Student: The target is a DUF1659 domain-containing protein from Rummeliibacillus: MATKTFEKGTLRIKFSTGVNTQGQMIEKTKAFQNVARDAQVENLAAVGTALASLFAHEWIGTGILMQESIQQ

The starting binder is a nanobody: QVQLVESGGGLVQAGGSLRLSCAASGFTSRILVMHWYRQAPGKEREWVAAIFPSKGTTHYADSVKGRFTISRDNAKNTVYLQMNSLKPEDTAVYYCNVVSISRGGVLDGYWGQGTQVTVSA

A model of the two together, with the target as the first chain:
């Protein structure tokens, strides 16, 4: 019988530092580790926008990455 | 439906001014950045200016710095390009471009139909 085991969660904040000479948006990502498996999405979104407000740059989006393993 | 409608183009003598407008409507996703591009006959489209709606931060191509100003009116969802000290080299079709982010995190770009600017010597 296979099961899933939570290993780690990462909060990723994507923002722009500007625009290059071709008009392309310059994107950067800041990652914050140790996000709990059961963290509520509304709280993560609020943290993302709060952290982005501290950057001198334009917020693009906030995401989460959850890593799990399959155990047999 | 997403629509971008440019206006304000025309014929002007060198040294003159024009103000372009781009009215954006139908967006259901968050707008990240709004641009002006231009394309002269026989040339590739080139980037002119950008504005980020959230903080109002602006960026310009070197060829237009000091002469052109991009701005916006959030209440009307409209972006403007004030073009001063116009030169014959500024003759082009000017295009509005808007980048938004969908609920799936995908960036989508939208283009207007363009407005002709002609600068006579």
């Amino acid at each position: 019988m296979a099961t899933k085991t939570f290993e780690k969660g990462t909060l990723r904040i994507k923002f722009s530092t500007g625009v290059n000479t071709q008009g392309q948006m310059i994107e950067k990502t800041k990652a914050f580790q140790n996000v709990a498996r059961d963290a509520q999405v509304e709280n993560l979104a609020a943290v993302g926008t709060a952290l982005a407000s501290l950057f001198a740059h334009e917020w693009i989006g906030t995401g989460i990455l959850m890593q799990e393993s399959i155990q047999q | 439906q997403v629509q971008l409608v440019e206006s304000g183009g025309g014929l002007v003598q060198a040294g003159g001014s024009l103000r372009l407008s781009c009215a954006a409507s139908g967006f259901t996703s968050r707008i990240l950045v709004m641009h002006w591009y231009r394309q002269a006959p026989g040339k590739e489209r080139e980037w002119v200016a950008a504005i980020f709606p959230s903080k109002g931060t602006t960026h310009y191509a070197d060829s237009v710095k000091g002469r052109f100003t991009i701005s916006r009116d959030n209440a009307k969802n409209t972006v403007y390009l004030q073009m001063n000290s116009l030169k014959p080299e500024d003759t082009a079709v000017y295009y509005c471009n808007v980048v938004s982010i969908s609920r799936g995190g995908v960036l989508d770009g939208y283009w207007g139909q363009g407005t002709q600017v002609t600068v006579s010597a």

Where do they meet?

Tutor: The site spans the target's strand and loop residues from Ser16 to Glu27, plus a stretch from Ala52 to Ile60 that runs from helix to strand. The binder reaches it with its CDR loops and framework Trp47. Numbering is sequential along each chain and follows no antibody scheme. All structures and outcomes here are computed predictions, with nothing measured in a lab. Each mutant is built on and compared with the template, the best design so far.

Student: What does p.Phe52Arg + p.Ile101Thr do to the binder?

Tutor: The modelled interface deteriorates sharply. In the template, CDR2's Phe52 rests against target Ser16, Val19, Met25 and Glu58, while CDR3's Ile101 meets target Ile60. The mutant cannot be placed reliably. Polar replacements may suit these largely greasy contacts poorly, but neither substitution can be blamed alone.

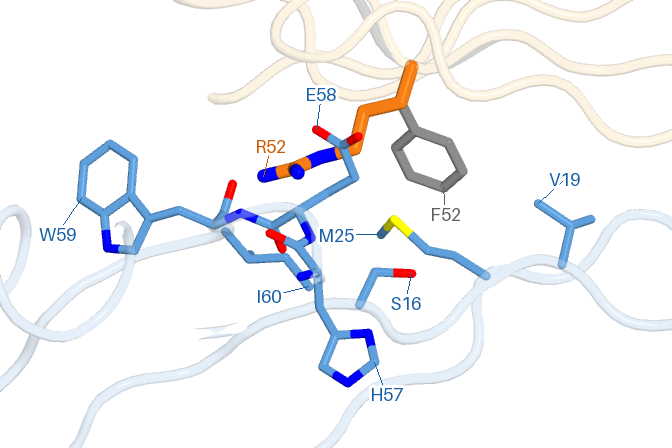
Binder p.Phe52Arg is laid onto the template's pose near target Val19, Met25 and Glu58, with the old side chain gray, the new one orange and target residues blue. In every panel, a dashed line is a polar contact in that particular model; the description keeps to bonds found in a majority of the models.

Student: And p.Thr57Asn + p.Leu107Phe?

Tutor: This pair is predicted to strengthen binding and becomes the template. In CDR2, Asn57 keeps threonine's hydrogen bond to target Glu58 and adds one to the target's Ala56 backbone. In CDR3, Leu107 only grazes target Met25 and Glu27, whereas the larger Phe107 lies against both and Ile60. Binder Lys55 gains bonds to target Ala52 and Glu58, while binder Ser54 loses its bond to Glu58. Either substitution could account for the gain.

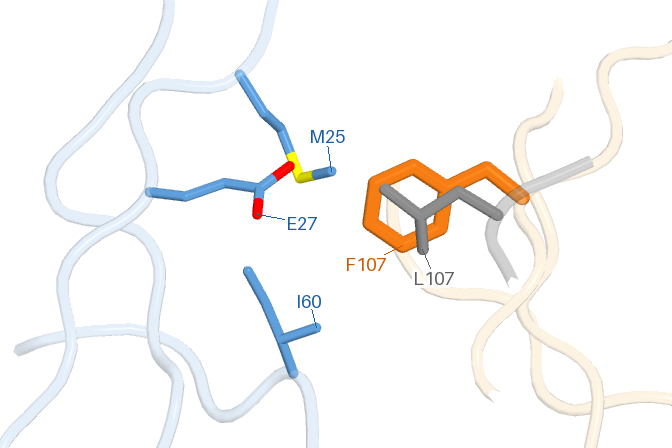
Binder p.Leu107Phe is shown with target Met25, Glu27 and Ile60.

Student: How about p.Val33Tyr + p.Phe52Trp?

Tutor: The calculation strongly disfavors it. Binder Val33, in CDR1, and Phe52 both touch target Met25, so enlarging them together may crowd that spot, though there is no dependable pose to check.

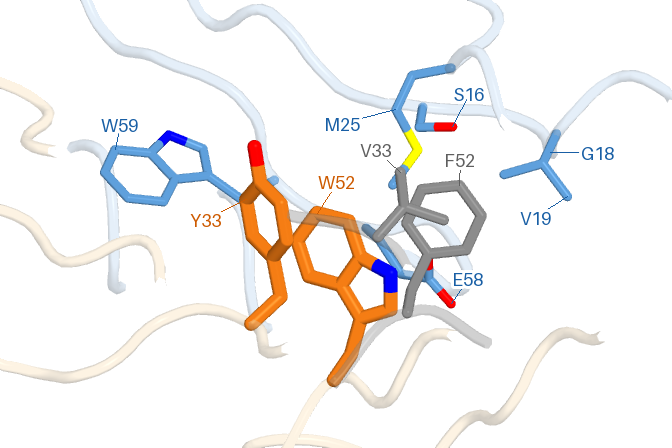
Binder p.Val33Tyr + p.Phe52Trp is shown with target Ser16, Val19, Met25 and Glu58.

Student: What happens with p.His35Gln + p.Phe52Ser?

Tutor: Predicted binding weakens greatly, and the binder's placement becomes uncertain. The template's His35, in CDR1, contacts target Val19 and Gly23. Removing its ring along with Phe52's plausibly leaves Val19 poorly covered.

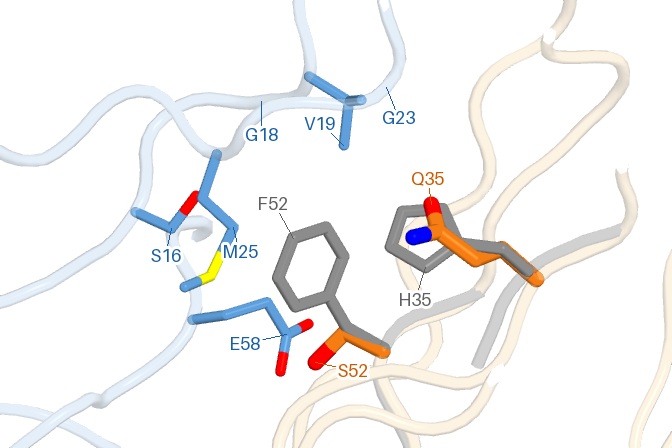
Binder p.His35Gln + p.Phe52Ser is laid onto the template's pose near target Val19, Gly23 and Met25.

Student: What about p.Leu32His?

Tutor: The modelled interface improves, and this mutant is the new template. Leu32, in CDR1, sits against target Met25 and Ile60. Histidine keeps that packing, extends it to target Glu58 and hydrogen-bonds to target Ser16. A ring with polar atoms seems to suit this mixed surface, even though binder His35 loses target Gly23, and binder Lys55 loses its Ala52 bond and its packing against Glu58.

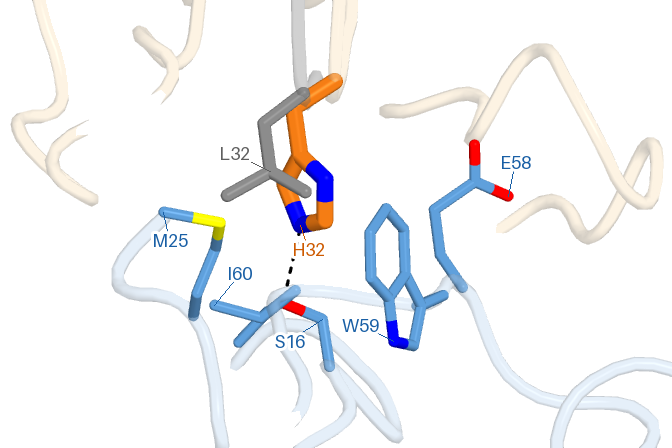
Binder p.Leu32His is shown with target Ser16, Met25, Glu58 and Ile60.

Student: And p.His32Arg + p.Val99Phe?

Tutor: It is heavily disfavored, with no trustworthy placement in the calculation. Arginine may be too long to reproduce His32's bond to target Ser16. CDR3's Val99 only brushes target Met25, and phenylalanine might not fit there. The effects cannot be separated.

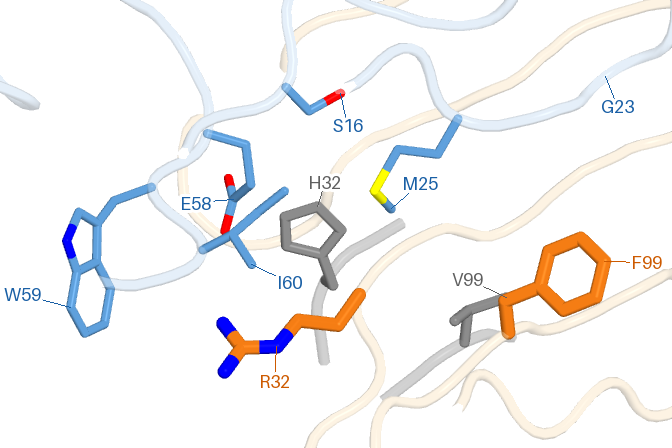
Binder p.His32Arg + p.Val99Phe is shown with target Ser16, Met25 and Glu58.

Student: How does p.Lys55Arg fare?

Tutor: It is predicted to weaken binding. The template's Lys55, in CDR2, hydrogen-bonds to the backbone of target Phe55, leans on target Ala56 and bonds through its own backbone to target Glu58. Arginine touches Ala56 and Glu58 but makes neither bond. Binder Ser54 also loses its backbone bond to Glu58, and binder Asn57 trades Ala56 for Glu58. Positive charge alone is apparently not enough.

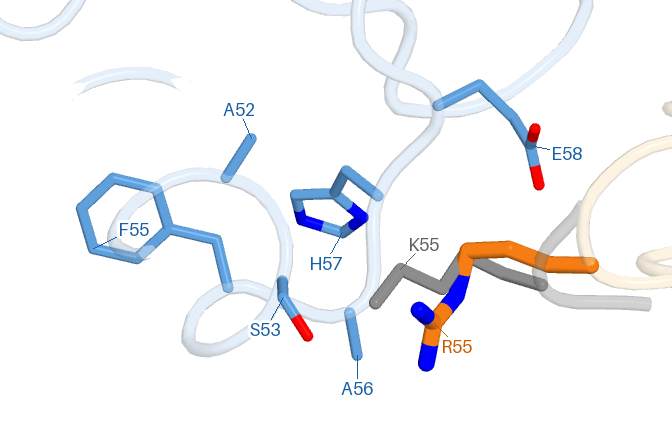
Binder p.Lys55Arg is shown with target Phe55, Ala56 and Glu58.

Student: What does p.Pro53Val do?

Tutor: The calculation favors it, so it joins the template. The contacts don't explain why: either residue at this CDR2 position only skims target Glu58, while binder Val33 and Ala50 lose their packing against target Met25 and Val19, respectively. Replacing proline might let the loop settle differently.

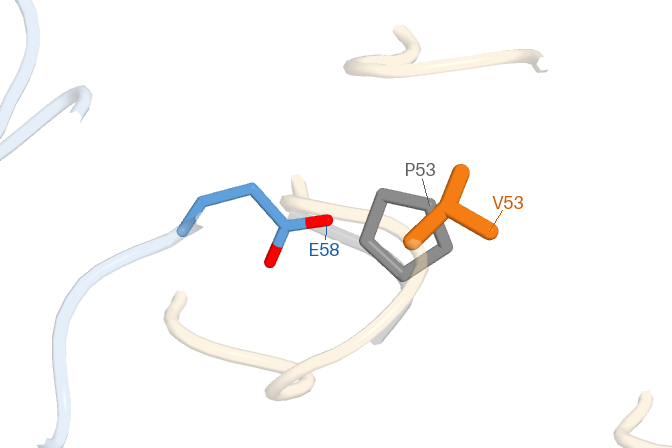
Binder p.Pro53Val is shown with target Glu58.

Student: And p.Lys55Asn + p.Ile101Met?

Tutor: The modelled interface deteriorates badly, leaving no reliable pose. Asparagine may be too short to reach the target's Phe55 backbone, and flexible methionine may fit target Ile60 less well than branched isoleucine does.

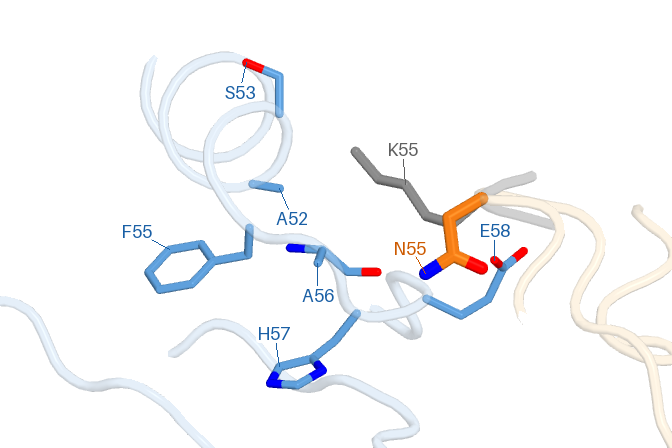
Binder p.Lys55Asn is laid onto the template's pose near target Phe55, Ala56 and Glu58.

Student: What about p.His32Lys?

Tutor: Binding is expected to be far weaker, and the mutant has no convincing placement. Lysine, like arginine earlier, puts a long charged chain where a compact ring bonds to target Ser16 and nestles against Met25 and Ile60. The nearby negative charge of target Glu58 does not seem to compensate.

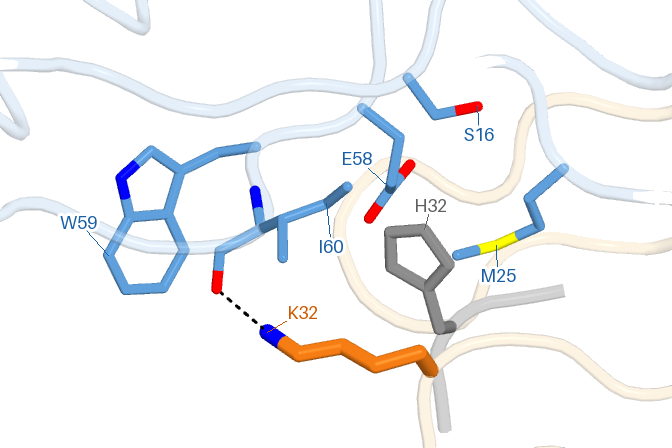
Binder p.His32Lys is shown with target Ser16, Met25, Glu58 and Ile60.

Student: How does p.Lys55Leu compare?

Tutor: It is disfavored by the calculation. Leucine keeps the backbone bond to target Glu58 and contacts target Ala56 and His57, and binder Val33 regains target Met25. But leucine's side chain cannot hydrogen-bond to target Phe55. Arginine loses that bond too, which suggests it matters.

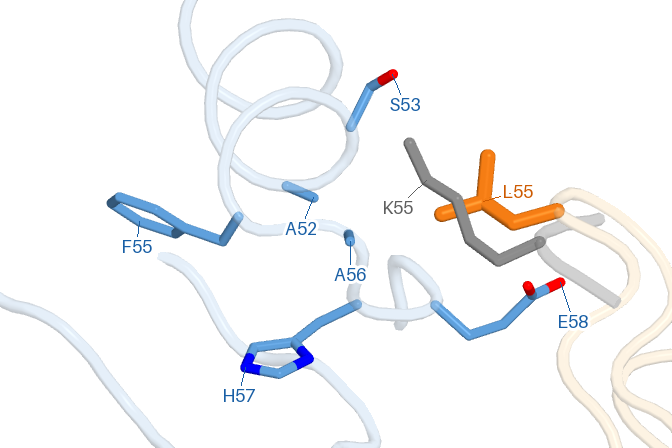
Binder p.Lys55Leu is shown with target Phe55, Ala56, His57 and Glu58.

Student: And p.Val99Ala + p.Ile101Val?

Tutor: Predicted binding falls steeply, with no credible pose. Both substitutions shorten CDR3 side chains, perhaps withdrawing hydrophobic surface from target Met25 and Ile60, but their separate shares are unknown.

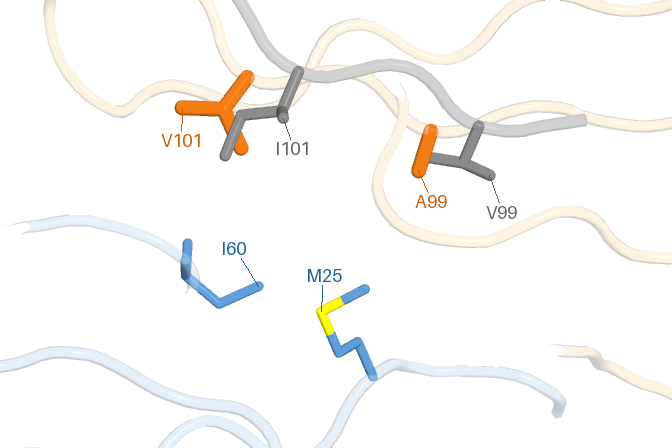
Binder p.Val99Ala + p.Ile101Val is shown with target Met25 and Ile60.

Student: What happens with p.Arg30Lys?

Tutor: The calculation strongly disfavors it and cannot settle on a placement. Arg30, in CDR1, hydrogen-bonds to the backbones of target Trp59 and Ile60 and lies against Trp59. Lysine keeps the charge but lacks the flat guanidinium group, whose spread of donors probably makes that arrangement possible.

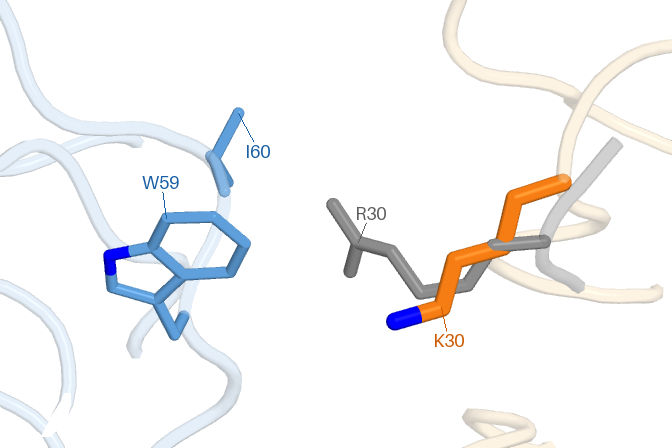
Binder p.Arg30Lys is shown with target Trp59 and Ile60.

Student: What about p.Phe107Leu?

Tutor: The modelled interface deteriorates greatly. Phenylalanine's packing against target Met25 and Ile60 gives way to glancing contact with them and Glu27. Binder His35 also loses target Val19, and contacts regained by binder Val33, Lys55 and Asn57 don't make up the difference. This reversion isolates Phe107, showing its value in the current template.

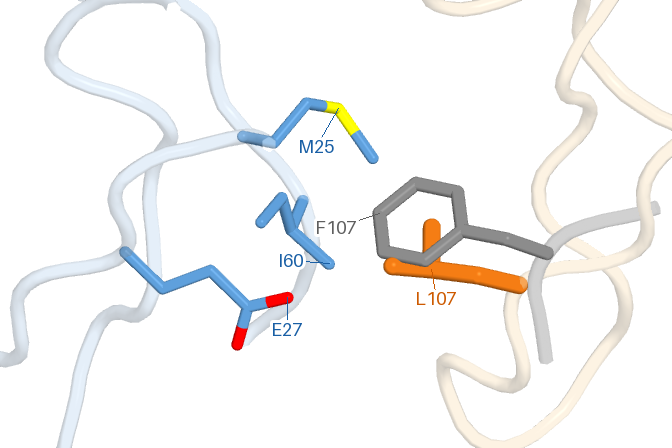
Binder p.Phe107Leu is shown with target Met25, Glu27 and Ile60.

Student: How does p.Ile101Phe fare?

Tutor: It is predicted to weaken binding severely, and no clear pose emerges. Phenylalanine is hydrophobic too, so the contact with target Ile60 probably depends on isoleucine's size and shape.

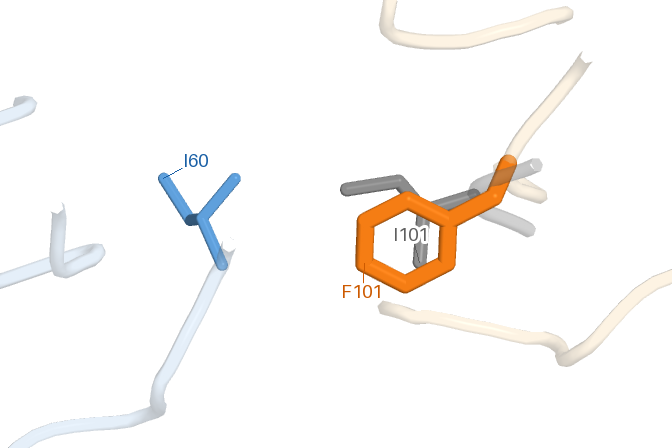
Binder p.Ile101Phe is shown with target Ile60.

Student: And p.Gly56His + p.Ile101Ser?

Tutor: This mutant is sharply disfavored by the calculation, its position unresolved. Gly56, in CDR2, scarcely reaches target Glu58, but histidine could strain the loop. Small, polar serine would likely give up Ile101's packing against target Ile60. Either could be responsible.

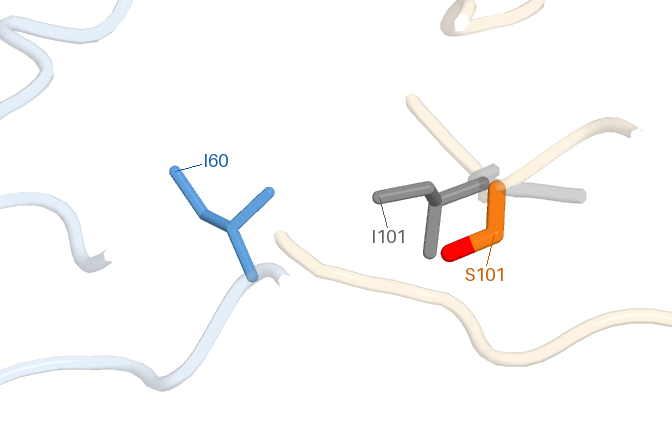
Binder p.Ile101Ser is shown with target Ile60.

Student: Which design comes out best?

Tutor: The one carrying p.Leu32His + p.Pro53Val + p.Thr57Asn + p.Leu107Phe. Its modelled interface is far better than the starting one, though confidence in it is moderate. Its sequence is: QVQLVESGGGLVQAGGSLRLSCAASGFTSRIHVMHWYRQAPGKEREWVAAIFVSKGNTHYADSVKGRFTISRDNAKNTVYLQMNSLKPEDTAVYYCNVVSISRGGVFDGYWGQGTQVTVSA

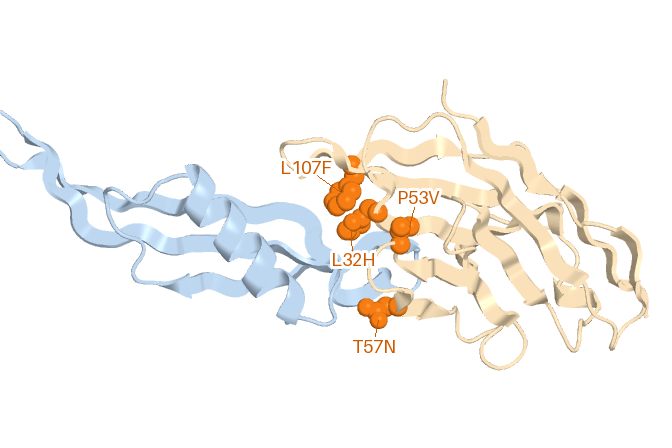
The whole final complex shows the target in pale blue and the binder in pale orange, with side chains that differ from the start as orange spheres.

Student: So what does this target want from a binder?

Tutor: The predictions favor well-fitted cover over target Val19, Met25 and Ile60, bordered by hydrogen bonds. Single substitutions in the binder support arginine at 30 for the target's Trp59 and Ile60 backbone, histidine at 32 for Ser16, lysine at 55 for the Phe55 backbone, isoleucine at 101 for Ile60, and an aromatic ring at 107 for Met25 and Ile60. Valine is favored over proline at 53 for unclear reasons.

Binder Phe52 and Asn57 look useful, but change only alongside other residues. Binder His35, Trp47 and His59 add rings around target Val19, and the backbones of binder Ser54 and Lys55 engage target Glu58. The predictions argue against long cationic side chains at 32, against replacing Phe52 or Ile101, and against treating lysine and arginine as interchangeable at 30 or 55.